Researcher: The target is the phosphopantetheinyl transferase subunit of a siderophore synthetase from an unclassified Alistipes: MPLIYRSELPNGLIALWKIDESETELRSLCTPQERIYASERLTTGNRRKEWLAWHALLHETTSQAETGYDPNGAPVLKSGEYIGVSHTKGYAAVIIAKTPCAVDIELRNRNFLKAAPKYLSPDERQRFGTEGDLPGKIWCAKETLYKWARIPETDFLRDIRIDAVDPVYGTLRGTIREYGVTLQDCSNETLFMIYCFGNRIPERENR

The starting binder is a nanobody: DVQLVESGGGLVQPGGSLRLSCAASESDFFFPPEAWYRQGPGEQRELVAVISYDGLSRYADSVKGRFTISRDNAKNMVYLLMSNLRPEDTAVYYCNRIGHVPWGQGTQVTVSS

Modelled complex:
């Protein structure tokens, strides 16, 4: 079944779709308006399949699935709830919540260390190391923080840091500019999946 | 959606032992940490113990040394072995995955002479 993961969150949900369908099959799961948009606005087959897949996922997970886009091109729900979307080869993920939220998924087998100088600070390398899963999880967490906060001109090294990792609870604590949030690590042997939700509250006030 | 079902509760004397079980309805694509919680009469639900997929565990101070959380991933089971039970351990015990809703029915543990 294309929907392979769904979980209820305190104020929303998160879900994952495995993209096994053809474009034709995915179109049959979408509205006529979505099919038209995909044909007219999305020029590559991979982009169309990913776009159709997360809309199919949205229709499977909520009755209020009508979307639009903000001025920066990020998806919004017309219901007024917050939405986060992430896709990678073969998968699409959606998070919906009553507060700002974001999700990022990444294939586990990417070479995260190649880009490490661009996102892992010297302090983070010393604290967390560069072996095993942590580089990929930190990349995924920083992408999630970036999408959650939506702050212009954010630099991954200067403005985003991972403050703590708790492998027992499956969480990370991260800060973007003055805002902090706990992120959930829902990864496995195939994917990194990291998400968060919550109102942006300056870290000084969270103390 | 995977459902988690608690069992193994009952009435036990102080100093006794019980083993609680948490059964998942099916295999899961992701392996989030799972935890046991408890809720006494008129109280908030509190975390008792947590276990990661890899078997790393942590305990509330009130149960350290008396309770043991474990898991059998092949059977989709998580267990709570409770030893040296005290009257204050009386509660409905729930299992759930960290950060997830909804909750199951729970299983009642009553420690009484």
């Amino acid at each position: 079944m294309p929907l392979i993961y769904r979980s209820e969150l305190p104020n929303g949900l998160i879900a994952l779709w495995k993209i096994d369908e053809s474009e034709t099959e995915l179109r049959s799961l979408c509205t006529p308006q979505e099919r038209i948009y995909a044909s007219e606005r999305l020029t590559t087959g991979n982009r169309r399949k990913e776009w159709l897949a997360w809309h199919a996922l949205l229709h499977e997970t909520t009755s209020q699935a009508e979307t639009g886009y903000d001025p920066n091109g990020a998806p919004v729900l017309k219901s007024g709830e917050y939405i986060g979307v992430s896709h990678t080869k073969g998968y699409a993920a959606v998070i919906i919540a009553k507060t700002p939220c974001a999700v990022d998924i990444e294939l586990r087998n990417r070479n995260f260390l190649k880009a490490a100088p661009k996102y892992l600070s010297p302090d983070e390398r010393q604290r967390f190391g560069t072996e095993g899963d942590l580089p990929g999880k930190i990349w995924c967490a920083k992408e999630t923080l970036y999408k959650w906060a939506r702050i212009p001109e954010t630099d991954f090294l200067r403005d985003i840091r991972i403050d703590a990792v708790d492998p027992v609870y499956g969480t990370l604590r991260g800060t973007i500019r003055e805002y902090g949030v706990t992120l959930q690590d829902c990864s496995n042997e195939t994917l990194f999946m990291i998400y968060c939700f919550g109102n942006r509250i300056p870290e000084r006030e969270n103390r | 959606d995977v459902q988690l079902v608690e069992s193994g509760g009952g009435l036990v004397q102080p100093g006794g032992s019980l083993r609680l079980s948490c059964a998942a309805s099916e295999s899961d694509f992701f392996f989030p940490p799972e935890a046991w919680y408890r809720q006494g009469p008129g109280e908030q639900r509190e975390l008792v113990a947590v276990i990661s997929y890899d078997g790393l565990s942590r305990y509330a101070d009130s149960v350290k040394g008396r309770f043991t959380i474990s898991r059998d991933n092949a059977k989709n089971m998580v267990y709570l072995l409770m030893s040296n039970l005290r009257p204050e351990d009386t509660a409905v015990y729930y299992c759930n995955r960290i950060g997830h809703v909804p909750w199951g029915q729970g299983t009642q543990v009553t420690v009484s002479s």

Where do they meet?

Modeller: The site spans the target's N-terminal stretch from Leu3 to Pro10, the segment from Asp166 to Gly170, and another from Gln184 to Glu189. Numbering is sequential along each chain, with no antibody scheme. All structures and binding effects here are computed estimates that experiments would have to confirm.

Researcher: What does G99N do? In the binder's CDR3, Gly99 only grazes the target's Glu8 and Pro10.

Modeller: The predicted effect is neutral, so the parent, meaning the best design so far, stays. Asn99 hydrogen bonds to target Gln184, and binder Val101 settles against target Glu8, Leu9 and Pro10. The cost of stripping water from the amide may offset these gains.

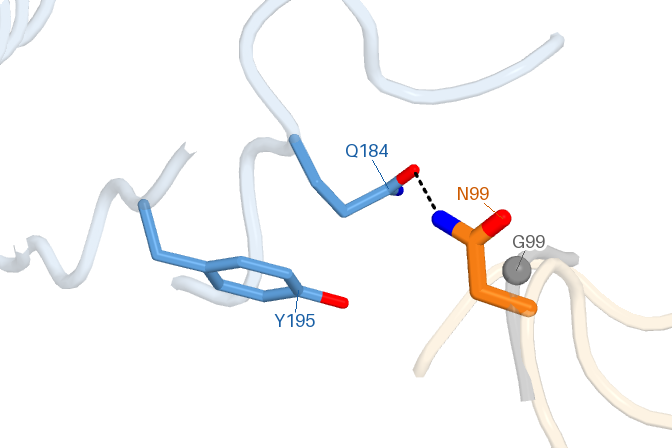
G99N near target Gln184 and Tyr195, with the old side chain gray, the new one orange and target residues blue. Only one of the repeated predictions is pictured each time, with dashes for its possible hydrogen bonds; only those that persist from model to model count as bonds in the text.

Researcher: Next door, Ile98 has marginal contact with target Tyr169. How does I98Q fare?

Modeller: It comes out behind in the prediction, although Gln98 hydrogen bonds to the backbone of Tyr169. The branched, nonpolar isoleucine may help shape CDR3 in a way glutamine cannot.

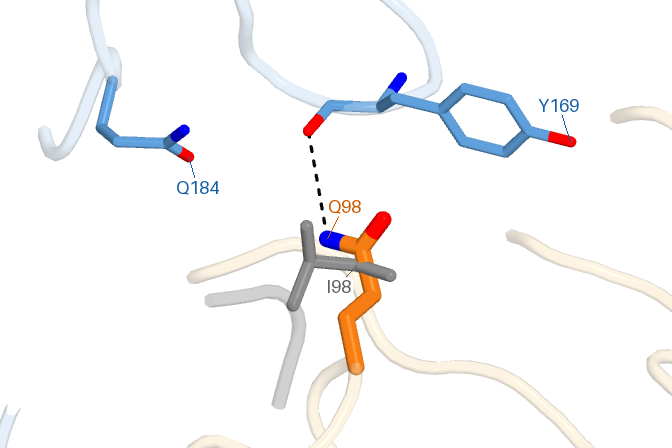
I98Q beside target Tyr169 and Gln184.

Researcher: In CDR1, Phe29 lies against target Ile4, Leu16, Tyr91 and Leu191, and its backbone bonds to Asn188. What about F29S?

Modeller: The mutant comes out about level in the prediction and is not kept. Ser29 retains only the backbone bond, while binder Val101 gains contact with target Leu9 and Pro10. Either that compensates, or the ring contributes less than its contacts suggest.

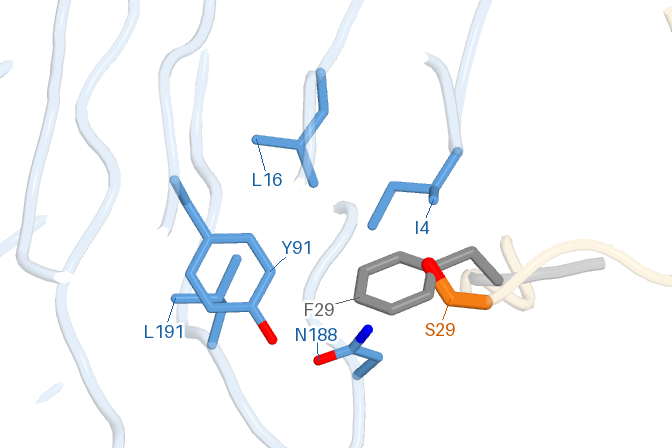
F29S with target Ile4, Leu16, Tyr91, Asn188 and Leu191.

Researcher: And F29L, which offers that same patch an aliphatic side chain?

Modeller: Here the predicted effect is negative. Leu29 keeps target Ile4 and the bond to Asn188, and binder Val101 gains target Glu8, Leu9 and Pro10. The contacts do not explain why leucine fares worse than serine.

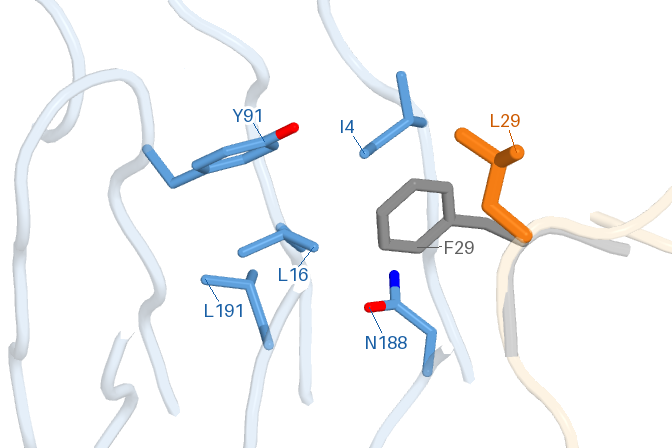
F29L with target Ile4, Leu16, Tyr91, Asn188 and Leu191.

Researcher: I98A shortens the CDR3 isoleucine that skims target Tyr169. What follows?

Modeller: A strongly negative predicted effect, with no reliable placement of the binder. Since Ile98 hardly meets the target, this suggests a role in supporting the nanobody's own loop.

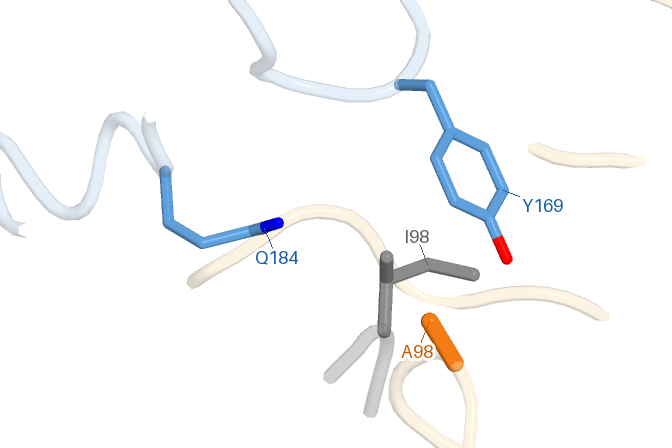
I98A near target Tyr169 and Gln184.

Researcher: Pro33 in CDR1 rests on target Val168 and Tyr169. What happens with P33Q?

Modeller: This mutant comes out ahead in the prediction and becomes the parent. Gln33 contacts target Tyr169 and Gly170 and hydrogen bonds to the Asp185 backbone, so its longer, polar side chain plausibly ties two target segments together. CDR1 also shifts its contacts: Phe29 and Pro32 gain target Tyr5, and Phe30 gains target Ile4, while Phe29 gives up target Leu16, Leu191 and the bond to Asn188.

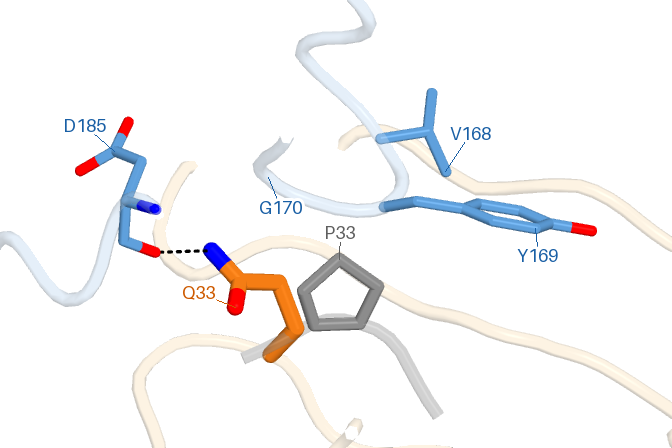
P33Q among target Val168, Tyr169, Gly170 and Asp185.

Researcher: In CDR2, Ser52 sits against target Val168. What is the effect of S52P?

Modeller: It falls far behind in the prediction, and no dependable binding pose emerges. Proline restricts the backbone and removes an amide hydrogen, which may distort CDR2 where it approaches the target.

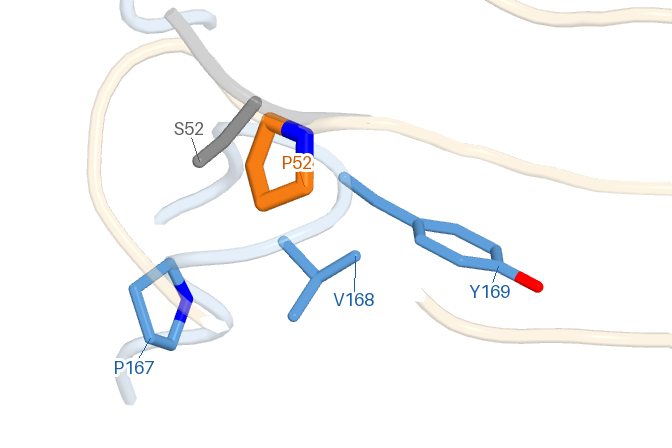
S52P laid onto the parent's pose, with target Pro167, Val168 and Tyr169.

Researcher: Arg58, also in CDR2, forms a salt bridge with target Asp166 and lies along Val168 and Tyr169. How about R58W?

Modeller: The predicted effect is large and negative, leaving the binder's position uncertain. Tryptophan offers nonpolar surface but cannot pair with the aspartate's charge, and its rigid ring may not fit where flexible arginine does.

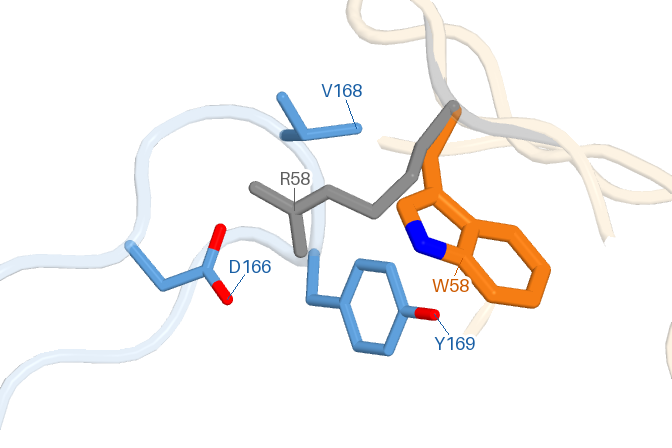
R58W laid onto the parent's pose, with target Asp166, Val168 and Tyr169.

Researcher: And L56W, where the CDR2 leucine touches target Pro167?

Modeller: That comes out far behind in the prediction, without a trustworthy model of the complex. Aromatic rings often stack well on proline, but there may be too little room for tryptophan here.

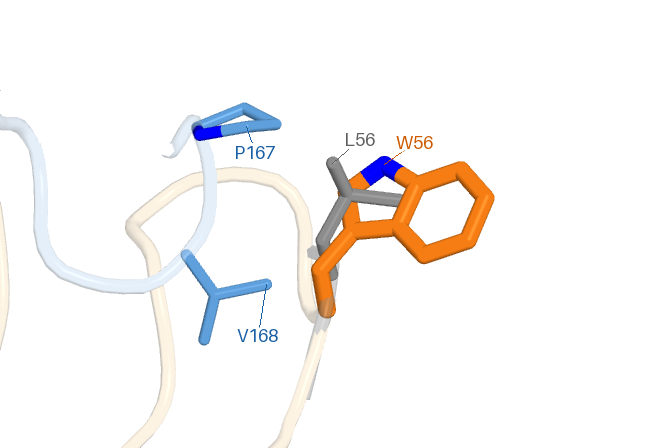
L56W beside target Pro167 and Val168.

Researcher: Asp28 in CDR1 now just brushes target Ile4. What does D28N give?

Modeller: A positive predicted effect, so the parent becomes D28N/P33Q. Asn28 hydrogen bonds to the backbone of target Met1. The edit keeps the size while removing a charge and adding a hydrogen bond donor, and either change could suit this spot.

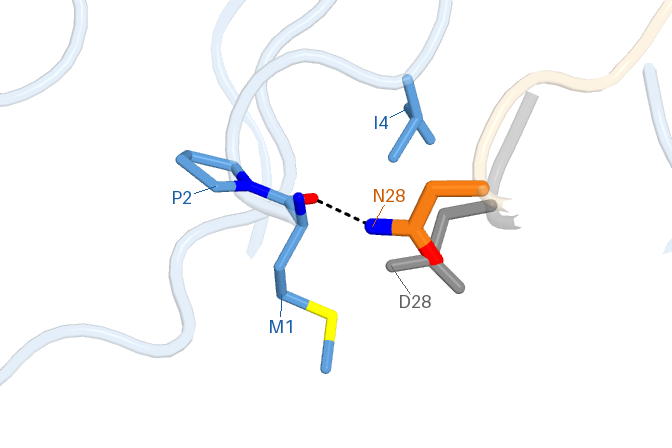
D28N near target Met1, Pro2 and Ile4.

Researcher: In this parent, binder Ile98 lightly touches target Tyr169 and Gln184. How does I98R compare?

Modeller: It comes out far behind in the prediction. Arg98 lies against Tyr169, bonds to its backbone and also bonds to Gln184. However, binder Asn28 and Gln33 lose their bonds to target Met1 and Gln184 respectively, and binder Ser52 leaves target Val168. Arginine may compete with Gln33, besides removing whatever support isoleucine gives the loop.

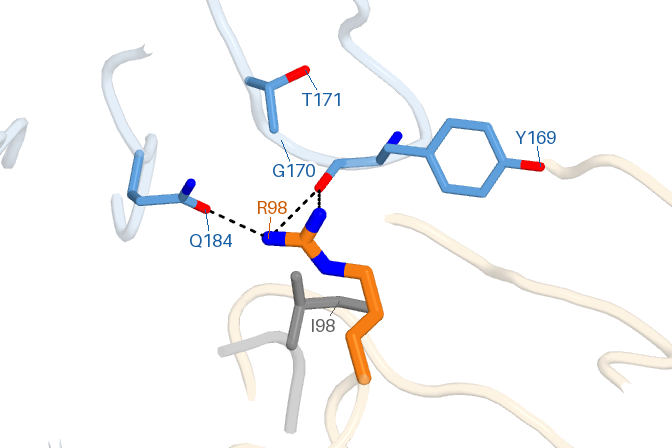
I98R with target Tyr169, Gly170, Thr171 and Gln184.

Researcher: Tyr53 in CDR2 covers target Asn188 and Glu189 and hydrogen bonds to the latter. What about Y53D?

Modeller: The predicted effect is strongly negative, and the binder has no well-defined placement. A likely reason is that aspartate removes the ring's packing and brings a negative charge toward Glu189.

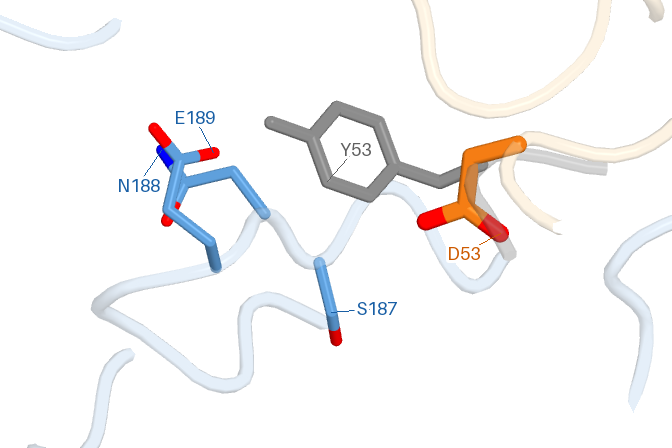
Y53D beside target Ser187, Asn188 and Glu189.

Researcher: Arg97 in CDR3 hydrogen bonds to the backbone of target Arg6. Where does R97Q land?

Modeller: Ahead in the prediction, and the edit joins the parent. Gln97 keeps that bond, although binder Asn28 loses its bond to target Met1 and binder Tyr53 its packing against target Glu189. No new contact explains the gain. Possibly a neutral side chain is more comfortable near the positive Arg6.

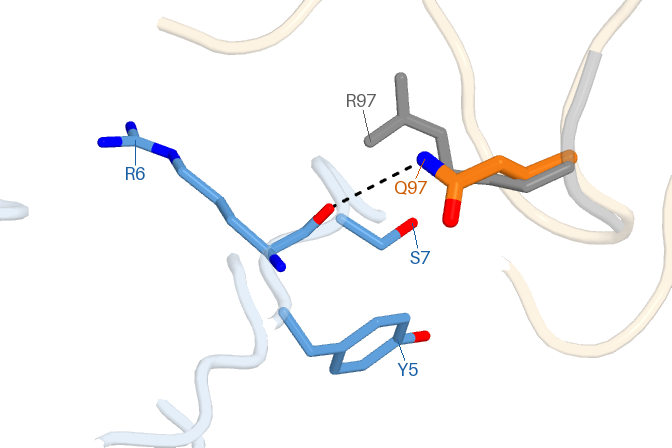
R97Q alongside target Tyr5, Arg6 and Ser7.

Researcher: What does S52F do to the CDR2 serine resting on target Val168?

Modeller: The mutant comes out far behind in the prediction, with its binding geometry unresolved. The ring probably crowds the target loop. Together with the proline result, this suggests a need for a small residue that leaves the backbone unstrained.

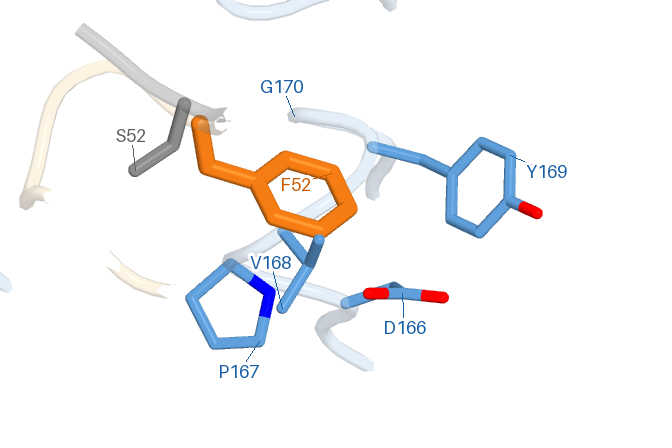
S52F laid onto the parent's pose, with target Asp166 through Gly170.

Researcher: Phe30 in CDR1 contacts target Ile4, Tyr5, Leu16 and Asn188, and pairs backbone to backbone with Ile4. How does F30I do?

Modeller: Its predicted effect is negative. Ile30 keeps the backbone pairing and touches Ile4 and Asn188, but no longer reaches Tyr5 or Leu16. Binder Tyr53 regains packing with target Glu189, while the binder's Gln33 and Gln97 lose their bonds to target Gln184 and Arg6, and its Ser52 leaves target Val168. The ring's reach seems to help seat the wider interface.

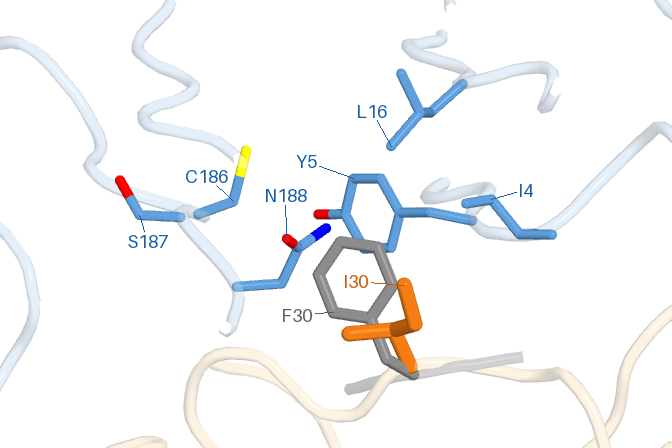
F30I among target Ile4, Tyr5, Leu16 and Cys186 through Asn188.

Researcher: Pro32 in CDR1 nestles against target Tyr5 and Cys186. What about P32E?

Modeller: The predicted effect is heavily negative, and no pose can be trusted. Glutamate would put a charge against a largely nonpolar patch and may loosen a loop that proline stiffens.

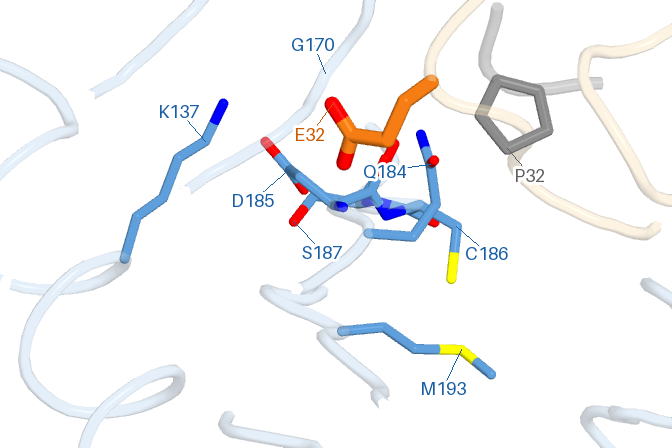
P32E laid onto the parent's pose, with target residues including Gln184, Asp185, Cys186 and Met193.

Researcher: Which design is best overall?

Modeller: D28N/P33Q/R97Q, which comes out far ahead of the start in the prediction and has a confidently modelled interface: DVQLVESGGGLVQPGGSLRLSCAASESNFFFPQEAWYRQGPGEQRELVAVISYDGLSRYADSVKGRFTISRDNAKNMVYLLMSNLRPEDTAVYYCNQIGHVPWGQGTQVTVSS

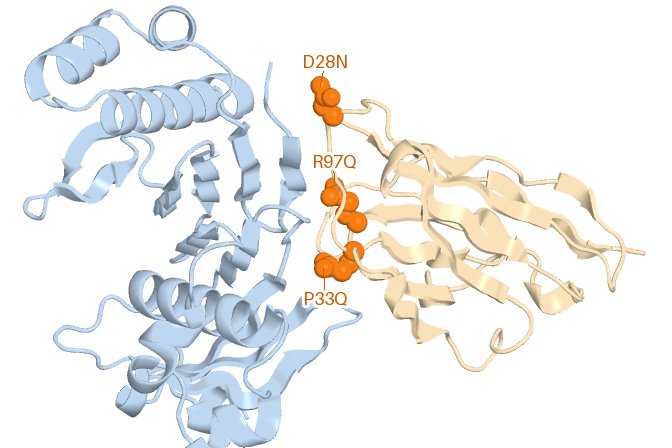
The final complex, with the target pale blue, the binder pale orange and the D28N/P33Q/R97Q side chains as orange spheres.

Researcher: What does this target want from a binder?

Modeller: The predictions favor neutral amides at binder positions 28, 33 and 97. Gln33 bonds to target Gln184 and the Asp185 backbone, and Gln97 to the target's Arg6 backbone, though the bond from Asn28 does not persist. Against target Tyr5, they favor aromatic Phe30 and compact Pro32, while binder position 29 follows no simple rule. The binder's His100 and Val101 line target Ser7 to Pro10, but no edit tests them.

In CDR2, they favor positive Arg58 opposite target Asp166, Tyr53 over target Asn188 and Glu189, and small Ser52 and moderate Leu56 against target Val168 and Pro167. In CDR3, Ile98 is preferred despite its sparse contacts. They disfavor bulky rings at binder positions 52, 56 and 58, proline at 52, acids at 32 and 53, and trading Ile98 for alanine or for extra hydrogen bonds.